Engineer: The target is a MoaD/ThiS family protein, and the site mixes aromatic and aliphatic side chains on strands with arginines and polar loops. Burying hydrophobic surface tends to help binding, while stripping water from polar groups is costly unless they find new partners. How does a nanobody strike that balance here?

Target sequence: MDERRRGRELAADLRPSAGNLLRRGGAPRMISVFVPSQLTAYTGGVTRVQAQGGTVGAVLDDLDRAYPGLKFRVIDEQDRVRRHMRLFVGQEETRDVRRSIAPGEELLIFGALSGG

Starting nanobody: EVQLVESGGGLVQAGDSLRLSCTASGRTISDFTVAWFRQAPGKEREFVSVIIARVGLPDYADSVRGRFSISADSAKNTVYLQMNSLKPEDTAVYYCAVSDDLRVDDPSDPSEYDHWGQGTQVTVSS

This is the structural model for those sequences.
């Protein structure tokens, strides 16, 4: 299955919205992802998006196909979570992109809390 | 809509402890980033502590770090601020506030928060 963006999709075209809506009733495993405000410029202001993948890394890869550039705001070229980013699968924090994500779990991405 | 009610304030002596509660109704506390702010007479509202209730991730202003502890109890739809080793400079009206959709860019900025409680007075005598 080709999960990549089709060649005719516009750069400002978010993850194909019709495809996303249709897939929610179908076969693909969709993971709810919370996107912090530092990154909502990539999603057009949307704080909750859907992505495919069975691991943190796979979900980030899928997000980057829909929202080019988003992945590297979260992890570096060596797949390490950037020091100012905090990632949660459900209630468990992880810095490991190989962490599995089960159906019904969500990925939550937060930036550093600046207060304090 | 959501309503927030703070409680637990009072008059105490320096060195004492208090626990403040912020109980939400209308919506589940796990949907929010929840913060405590305080305002002393003649001063601007200042950030105290924040928690992302869904994941239990806390943070604190430097002036209270190590003395205050924030926690969430989803079953009671309540966030607590445990205040230990209280000082006269902790005297203020304490407000809880929530931000919709777990948004936490600058927890110290009051404009990040969509709903506020009416406040509870904490007075610490020397």

Analyst: We can compare each mutant with the baseline, meaning the best design so far. All structures and outcomes here come from computation, with nothing measured. Numbering runs sequentially along each chain, without an antibody scheme.

Engineer: In the binder's CDR3, what comes of leucine 102 to valine and arginine 103 to histidine?

Analyst: Predicted affinity falls, so the starting design remains the baseline. Binder Leu102 rests against target Phe34, while Arg103 only grazes target Phe34 and Thr47. The mutant has no reliable placement on the target. Valine may be too short to cover the Phe34 ring, but the two edits cannot be separated.

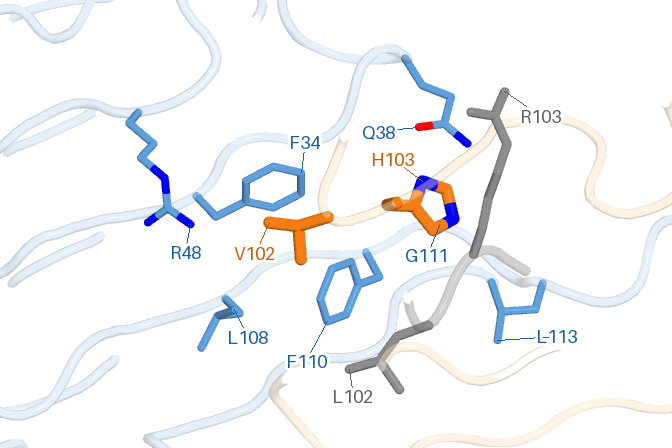
Leucine 102 to valine and arginine 103 to histidine near target Phe34 and Phe110, with old side chains gray, new ones orange and target residues blue. The close-ups each come from a single predicted structure, whose polar contacts are dashed; the text counts only contacts that most of the models share.

Engineer: And in CDR2, proline 58 to phenylalanine with aspartate 59 to leucine?

Analyst: Predicted affinity falls sharply, and neither edit is kept. Binder Asp59 lies against target Leu113, which Pro58 just brushes. Hydrophobic replacements sound suitable beside a leucine, yet no trustworthy complex emerges. Losing proline's backbone restraint could disturb the loop.

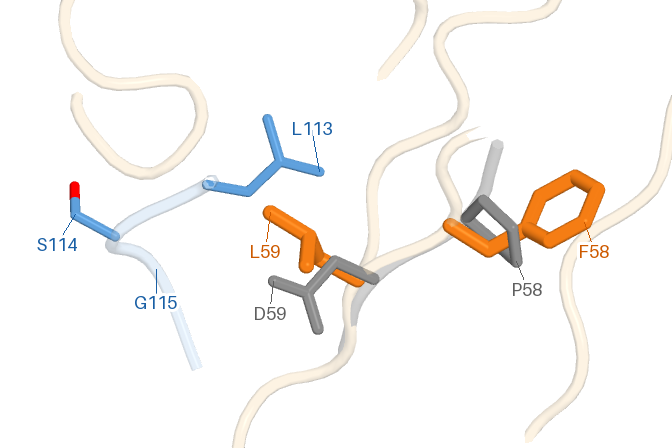
Proline 58 to phenylalanine and aspartate 59 to leucine, overlaid on the baseline pose beside target Leu113, Ser114 and Gly115.

Engineer: What about aspartate 59 to lysine and aspartate 105 to glutamate?

Analyst: There is a large fall in predicted affinity, so the baseline stands. Binder Asp59 contacts target Leu113, and binder Asp105 hydrogen-bonds to target Ser37 and, through its backbone, Ser114. One edit reverses a charge and the other lengthens an acid. Either might upset those contacts, though the mutant's position is uncertain.

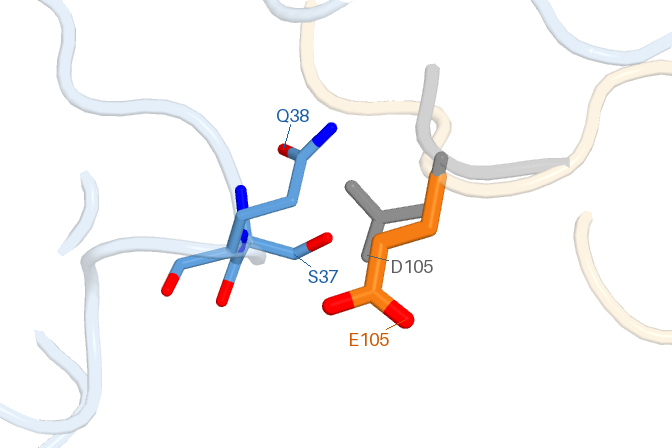
Aspartate 105 to glutamate, overlaid on the baseline pose near target Ser37 and Gln38.

Engineer: How does leucine 102 to proline fare with aspartate 106 to glutamate?

Analyst: Predicted affinity falls steeply, and both are dropped. Binder Asp106 only skims target Ser114 and Gly115. Proline removes the leucine side chain that meets target Phe34 and constrains the CDR3 backbone, making it a plausible culprit, but there is no dependable structure to confirm that.

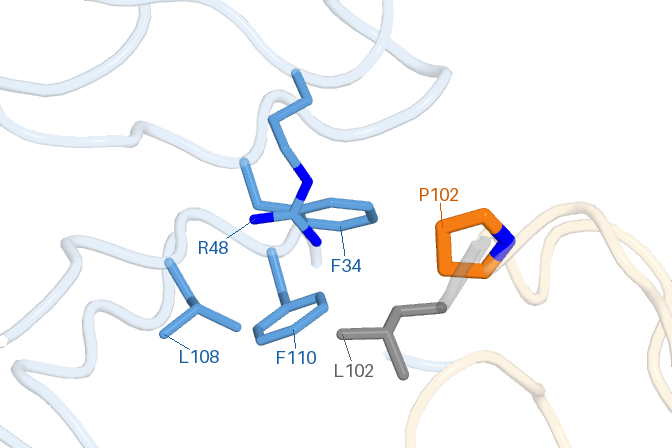
Leucine 102 to proline, with target Phe34, Arg48, Leu108 and Phe110.

Engineer: Take valine 55 to tryptophan and aspartate 101 to leucine.

Analyst: This mutant falls far below the baseline in predicted affinity and is set aside. Binder Val55 nestles against target Phe88 and Phe110, while Asp101 makes marginal contact with target Phe34 and Thr47. An indole may be too bulky for the valine's space, although the new contacts cannot be assigned.

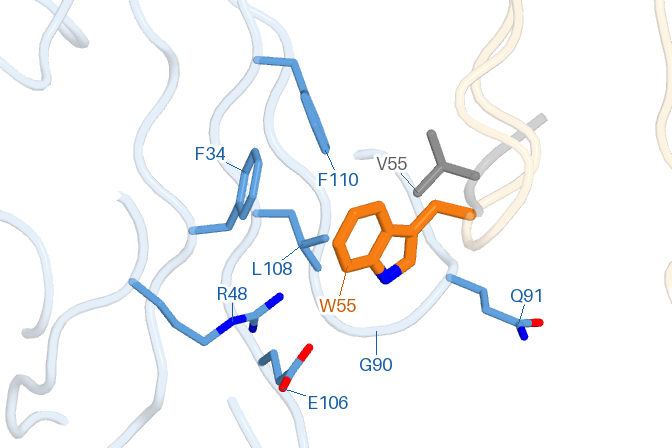
Valine 55 to tryptophan, with target Gln91, Leu108 and Phe110.

Engineer: What follows from aspartate 101 to histidine, aspartate 105 to glutamate and proline 107 to lysine?

Analyst: Predicted affinity falls, leaving the baseline unchanged. Binder Asp101 is peripheral, but Asp105 bonds to target Ser37, and binder Pro107 sits against target Ser114. Exchanging a rigid ring for a flexible, charged chain could loosen this end of CDR3. With no settled binding mode, that remains a guess.

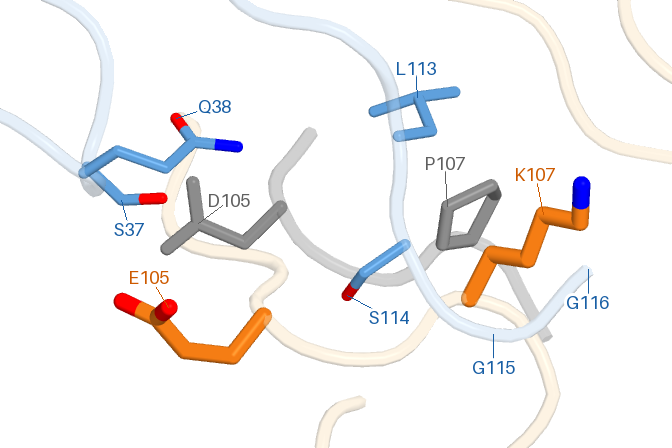
Proline 107 to lysine and aspartate 105 to glutamate, near target Ser37, Gln38 and Ser114.

Engineer: And leucine 57 to tyrosine with leucine 102 to phenylalanine?

Analyst: Predicted affinity rises, and this mutant becomes the baseline. Binder Leu57 hardly reaches target Arg86 and Phe88. Tyr57 lies against both, as well as target Ala112 and Leu113, and hydrogen-bonds to Arg86 and the Leu113 backbone. A ring tipped with a hydroxyl seems well suited to that partly polar patch. Binder Phe102 keeps the contact with target Phe34 and adds Phe110, so either edit may contribute.

Elsewhere, binder Ile52 gains target Leu113, binder Arg54 gains target Leu108, and binder Asp59 bonds to the backbone of target Gly115. Binder Asp105 fits less closely against target Ser37.

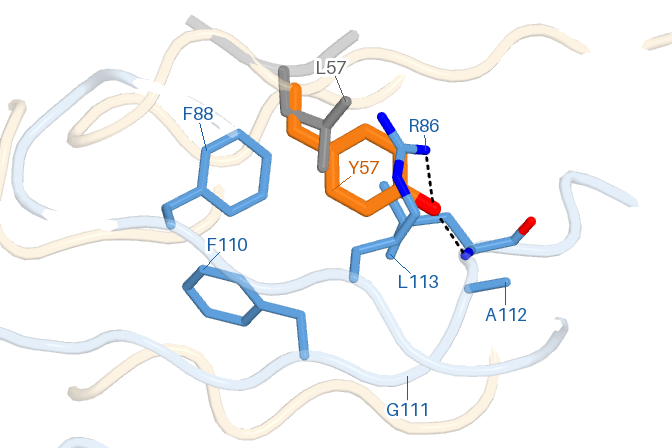
Leucine 57 to tyrosine, with target Arg86, Phe88, Ala112 and Leu113.

Engineer: What happens with tyrosine 57 to leucine and arginine 103 to glycine?

Analyst: Predicted affinity falls a long way, so Tyr57 and Arg103 stay. Binder Leu57 retains only target Phe88 and loses the tyrosine's hydrogen bonds. Binder Arg54 also lets go of target Leu108, and binder Val55 of target Phe110. Position 103 makes only glancing contacts either way, which points toward the lost tyrosine, though glycine could also slacken CDR3.

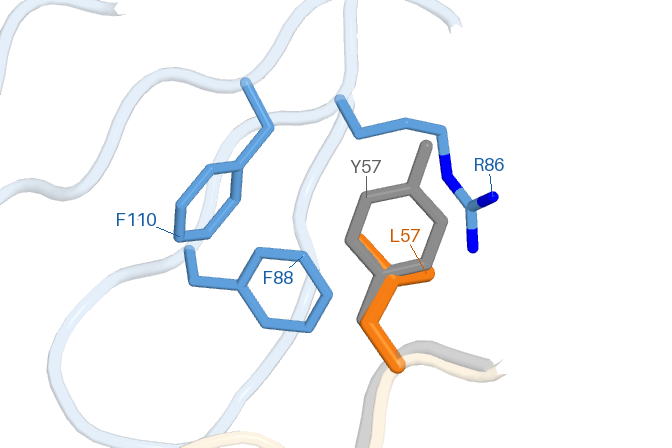
Tyrosine 57 to leucine near target Arg86, Phe88 and Phe110, with the old binder overlaid on the new pose.

Engineer: How about valine 104 to isoleucine and proline 107 to threonine?

Analyst: The pair brings a fall in predicted affinity and is discarded. Binder Val104 brushes target Ser37 and Gln38, whereas Ile104 finds no consistent partner. Binder Pro107 now rests on target Leu113, but Thr107 only skims Leu113 and Ser114. Proline may supply both a nonpolar surface and a useful loop shape.

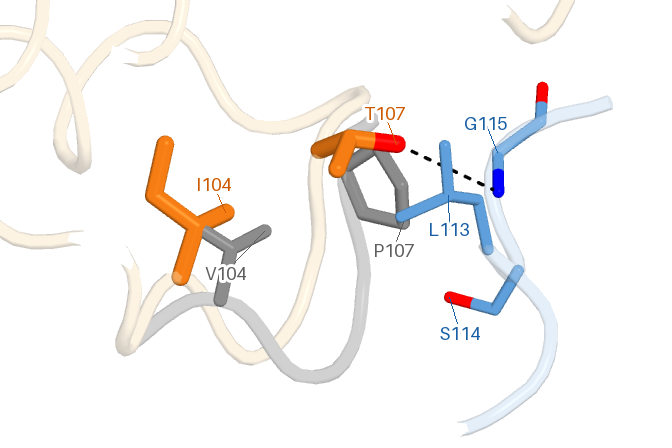
Valine 104 to isoleucine and proline 107 to threonine, with target Leu113, Ser114 and Gly115.

Engineer: Consider arginine 54 to proline and aspartate 59 to glutamate.

Analyst: Predicted affinity falls heavily, and the baseline holds. Despite lying near the like charge of target Arg48, binder Arg54 forms a salt bridge with target Glu106, contacts Leu108 and bonds through its backbone to Gln91. Proline has neither the charge nor a backbone NH. Lengthening binder Asp59 might also disrupt its bond to target Gly115. The mutant cannot be placed with confidence, so these are inferences.

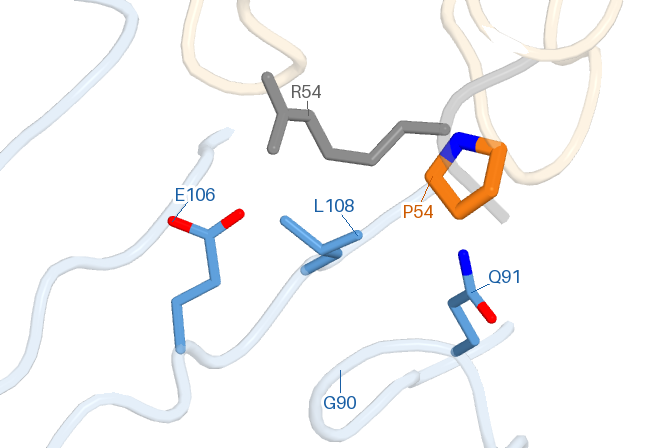
Arginine 54 to proline, with target Gly90, Gln91, Glu106 and Leu108.

Engineer: What about aspartate 101 to methionine, aspartate 105 to glutamate and serine 108 to arginine?

Analyst: Together they give a rise in predicted affinity, and all three carry forward. In the outgoing baseline, binder Asp101 hydrogen-bonds to target Thr47 and forms a salt bridge with Arg48. Met101 trades those for contact with target Phe34 and Phe110, suggesting that covering these rings can outweigh a charge pair.

Binder Glu105 keeps the bond to target Ser37 and meets Gln38, so this edit, present in two rejected mutants, is tolerable here. Binder Arg108 merely grazes target Ser114. Binder Phe102 gains target Thr47 and a backbone-to-backbone bond with Ser37, while binder Asp59 loses its bond to target Gly115. No single edit can take the credit.

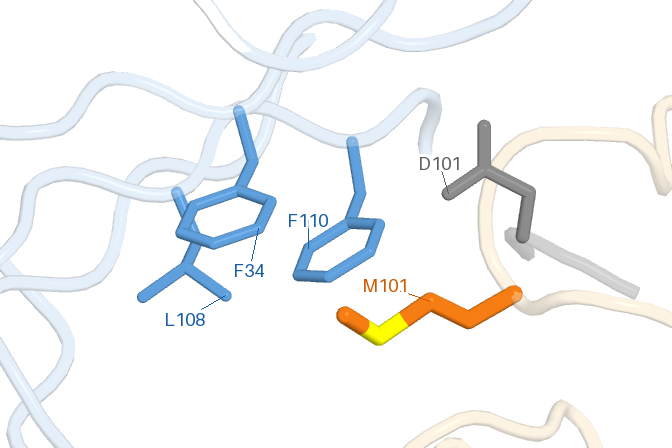
Aspartate 101 to methionine near target Phe34, Leu108 and Phe110, with the old binder overlaid on the new pose.

Engineer: And tyrosine 57 to tryptophan with phenylalanine 102 to valine?

Analyst: Predicted affinity falls, and neither is adopted. Binder Trp57 keeps only target Arg86, without the tyrosine's hydrogen bonds. Binder Val102 preserves the backbone bonding to target Ser37 and touches Val35, Pro36 and Thr47, but leaves Phe34. Binder Asp59 loses target Leu113, and binder Glu105 its bond to target Ser37. New contacts from binder Arg54 to target Phe34 and binder Met101 to target Leu108 apparently do not compensate.

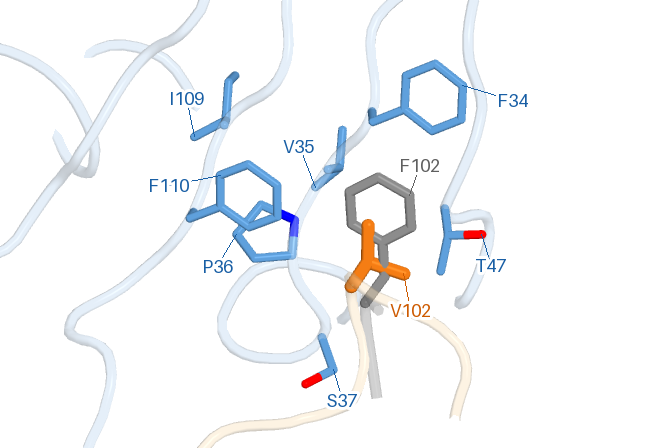
Phenylalanine 102 to valine, with target Phe34, Val35, Pro36, Ser37 and Thr47.

Engineer: What do serine 99 to isoleucine and phenylalanine 102 to leucine do?

Analyst: Predicted affinity rises, making this the new baseline. Binder Leu102 keeps target Phe34, Thr47 and the backbone bonding to Ser37, and adds Pro36 and Phe110. Leucine may fit better than a rigid ring now that Met101 is alongside. Binder Glu105 loses its hold on target Ser37 and Gln38. Position 99 has no lasting target contact before or after, so any contribution from isoleucine is presumably indirect.

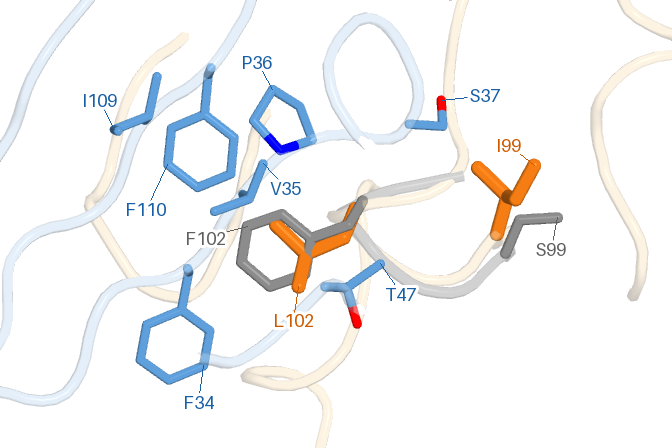
Serine 99 to isoleucine and phenylalanine 102 to leucine, with target Phe34, Pro36, Thr47 and Phe110.

Engineer: How does tyrosine 57 to glutamate fare with glutamate 105 to asparagine?

Analyst: The fall in predicted affinity is large, so the baseline stays. Binder Glu57 makes a salt bridge with target Arg86, but approaches the like charge of target Glu93 and gives up the ring's broad contacts. Binder position 105 is marginal either way, with Asn105 just brushing target Gln38. A charge pair seems a poor substitute for the tyrosine.

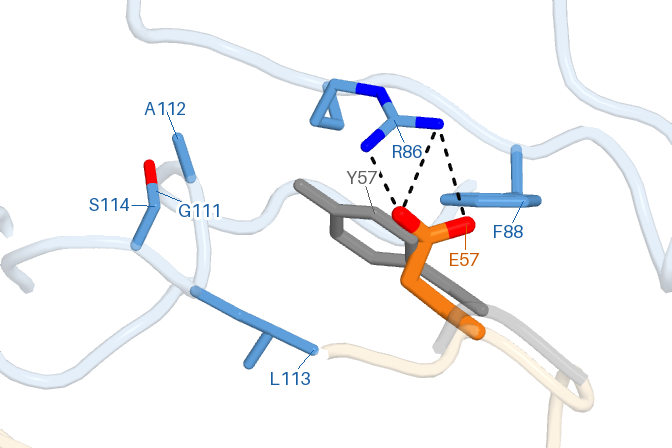
Tyrosine 57 to glutamate, with target Arg86, Phe88, Ala112 and Leu113.

Engineer: Take arginine 54 to serine, tyrosine 57 to arginine and proline 58 to asparagine.

Analyst: Predicted affinity falls sharply, and none is retained. Serine probably cannot replace binder Arg54's bridge to target Glu106 or its reach across Phe34 and Leu108. Binder Arg57 would bring a positive charge beside target Arg86, and losing binder Pro58, at the fringe of target Leu113, could relax CDR2. No clear pose is available to distinguish these explanations.

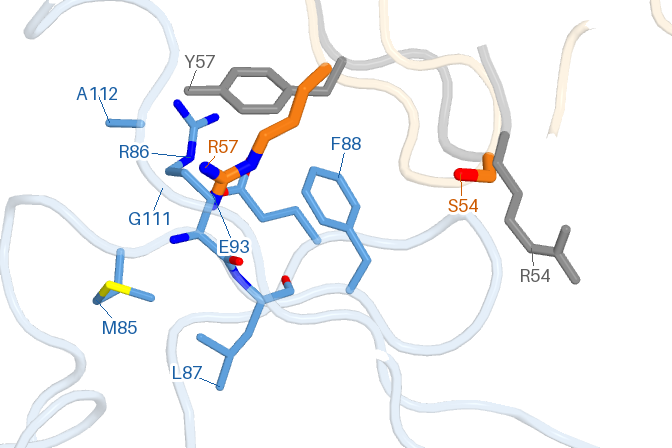
Arginine 54 to serine and tyrosine 57 to arginine, overlaid on the baseline pose with target Arg86, Phe88 and Glu93.

Engineer: What about valine 55 to isoleucine and proline 107 to leucine?

Analyst: Predicted affinity falls steeply, and both are rejected. Binder Ile55 meets target Phe88, Leu108 and Phe110 just as valine does. Binder Leu107 loses proline's contact with target Leu113 and only skims Ser114. Binder Tyr57 loses its bond to the Leu113 backbone, and binder Asp59 shifts from target Leu113 and Ser114 to Gly115. Although binder Met101 gains target Leu108, the disruption around Leu113 may dominate.

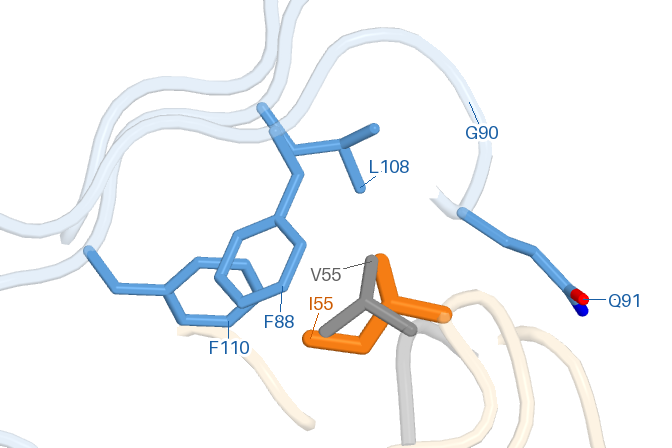
Valine 55 to isoleucine, with target Phe88, Leu108 and Phe110.

Engineer: Which design is best overall?

Analyst: The current baseline, with Tyr57, Ile99, Met101, Glu105 and Arg108, and position 102 back at leucine. Its predicted affinity is far above the start's, and its interface is modelled with confidence.

Final nanobody: EVQLVESGGGLVQAGDSLRLSCTASGRTISDFTVAWFRQAPGKEREFVSVIIARVGYPDYADSVRGRFSISADSAKNTVYLQMNSLKPEDTAVYYCAVIDMLRVEDPRDPSEYDHWGQGTQVTVSS

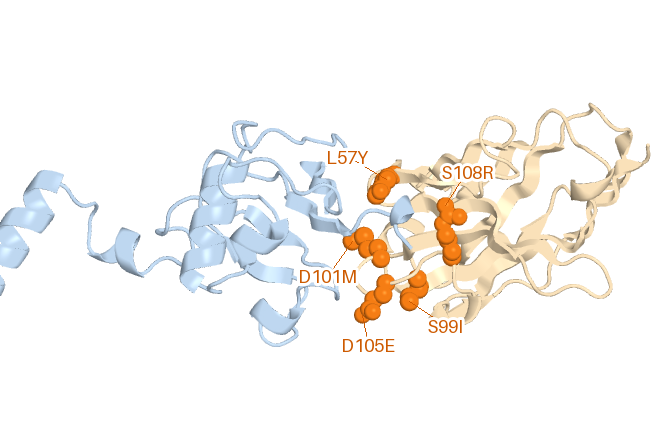
The whole final complex, with the target pale blue, the binder pale orange and side chains that differ from the start as orange spheres.

Engineer: So what does this target want from a binder?

Analyst: The predictions favor hydrophobic cover for target Phe34, Phe88, Phe110 and Leu113, edged with polar bonds. In the binder's CDR2, that means aliphatic Ile52 and Val55, a long positive Arg54 reaching target Glu106, and Asp59 beside target Leu113. Binder Tyr57 offers both a ring and hydrogen bonds to target Arg86 and Leu113.

In CDR3, they favor flexible, nonpolar Met101 and Leu102, backbone bonds from binder positions 102 and 104 to target Ser37 and Gln38, and binder Pro107 against target Leu113.

Because the edits come in groups, individual warnings are tentative. The predictions disfavor mutants with charge, leucine or tryptophan at binder position 57, valine or proline at 102, extra bulk at 55, or replacements for Arg54, Pro58, Asp59 or Pro107.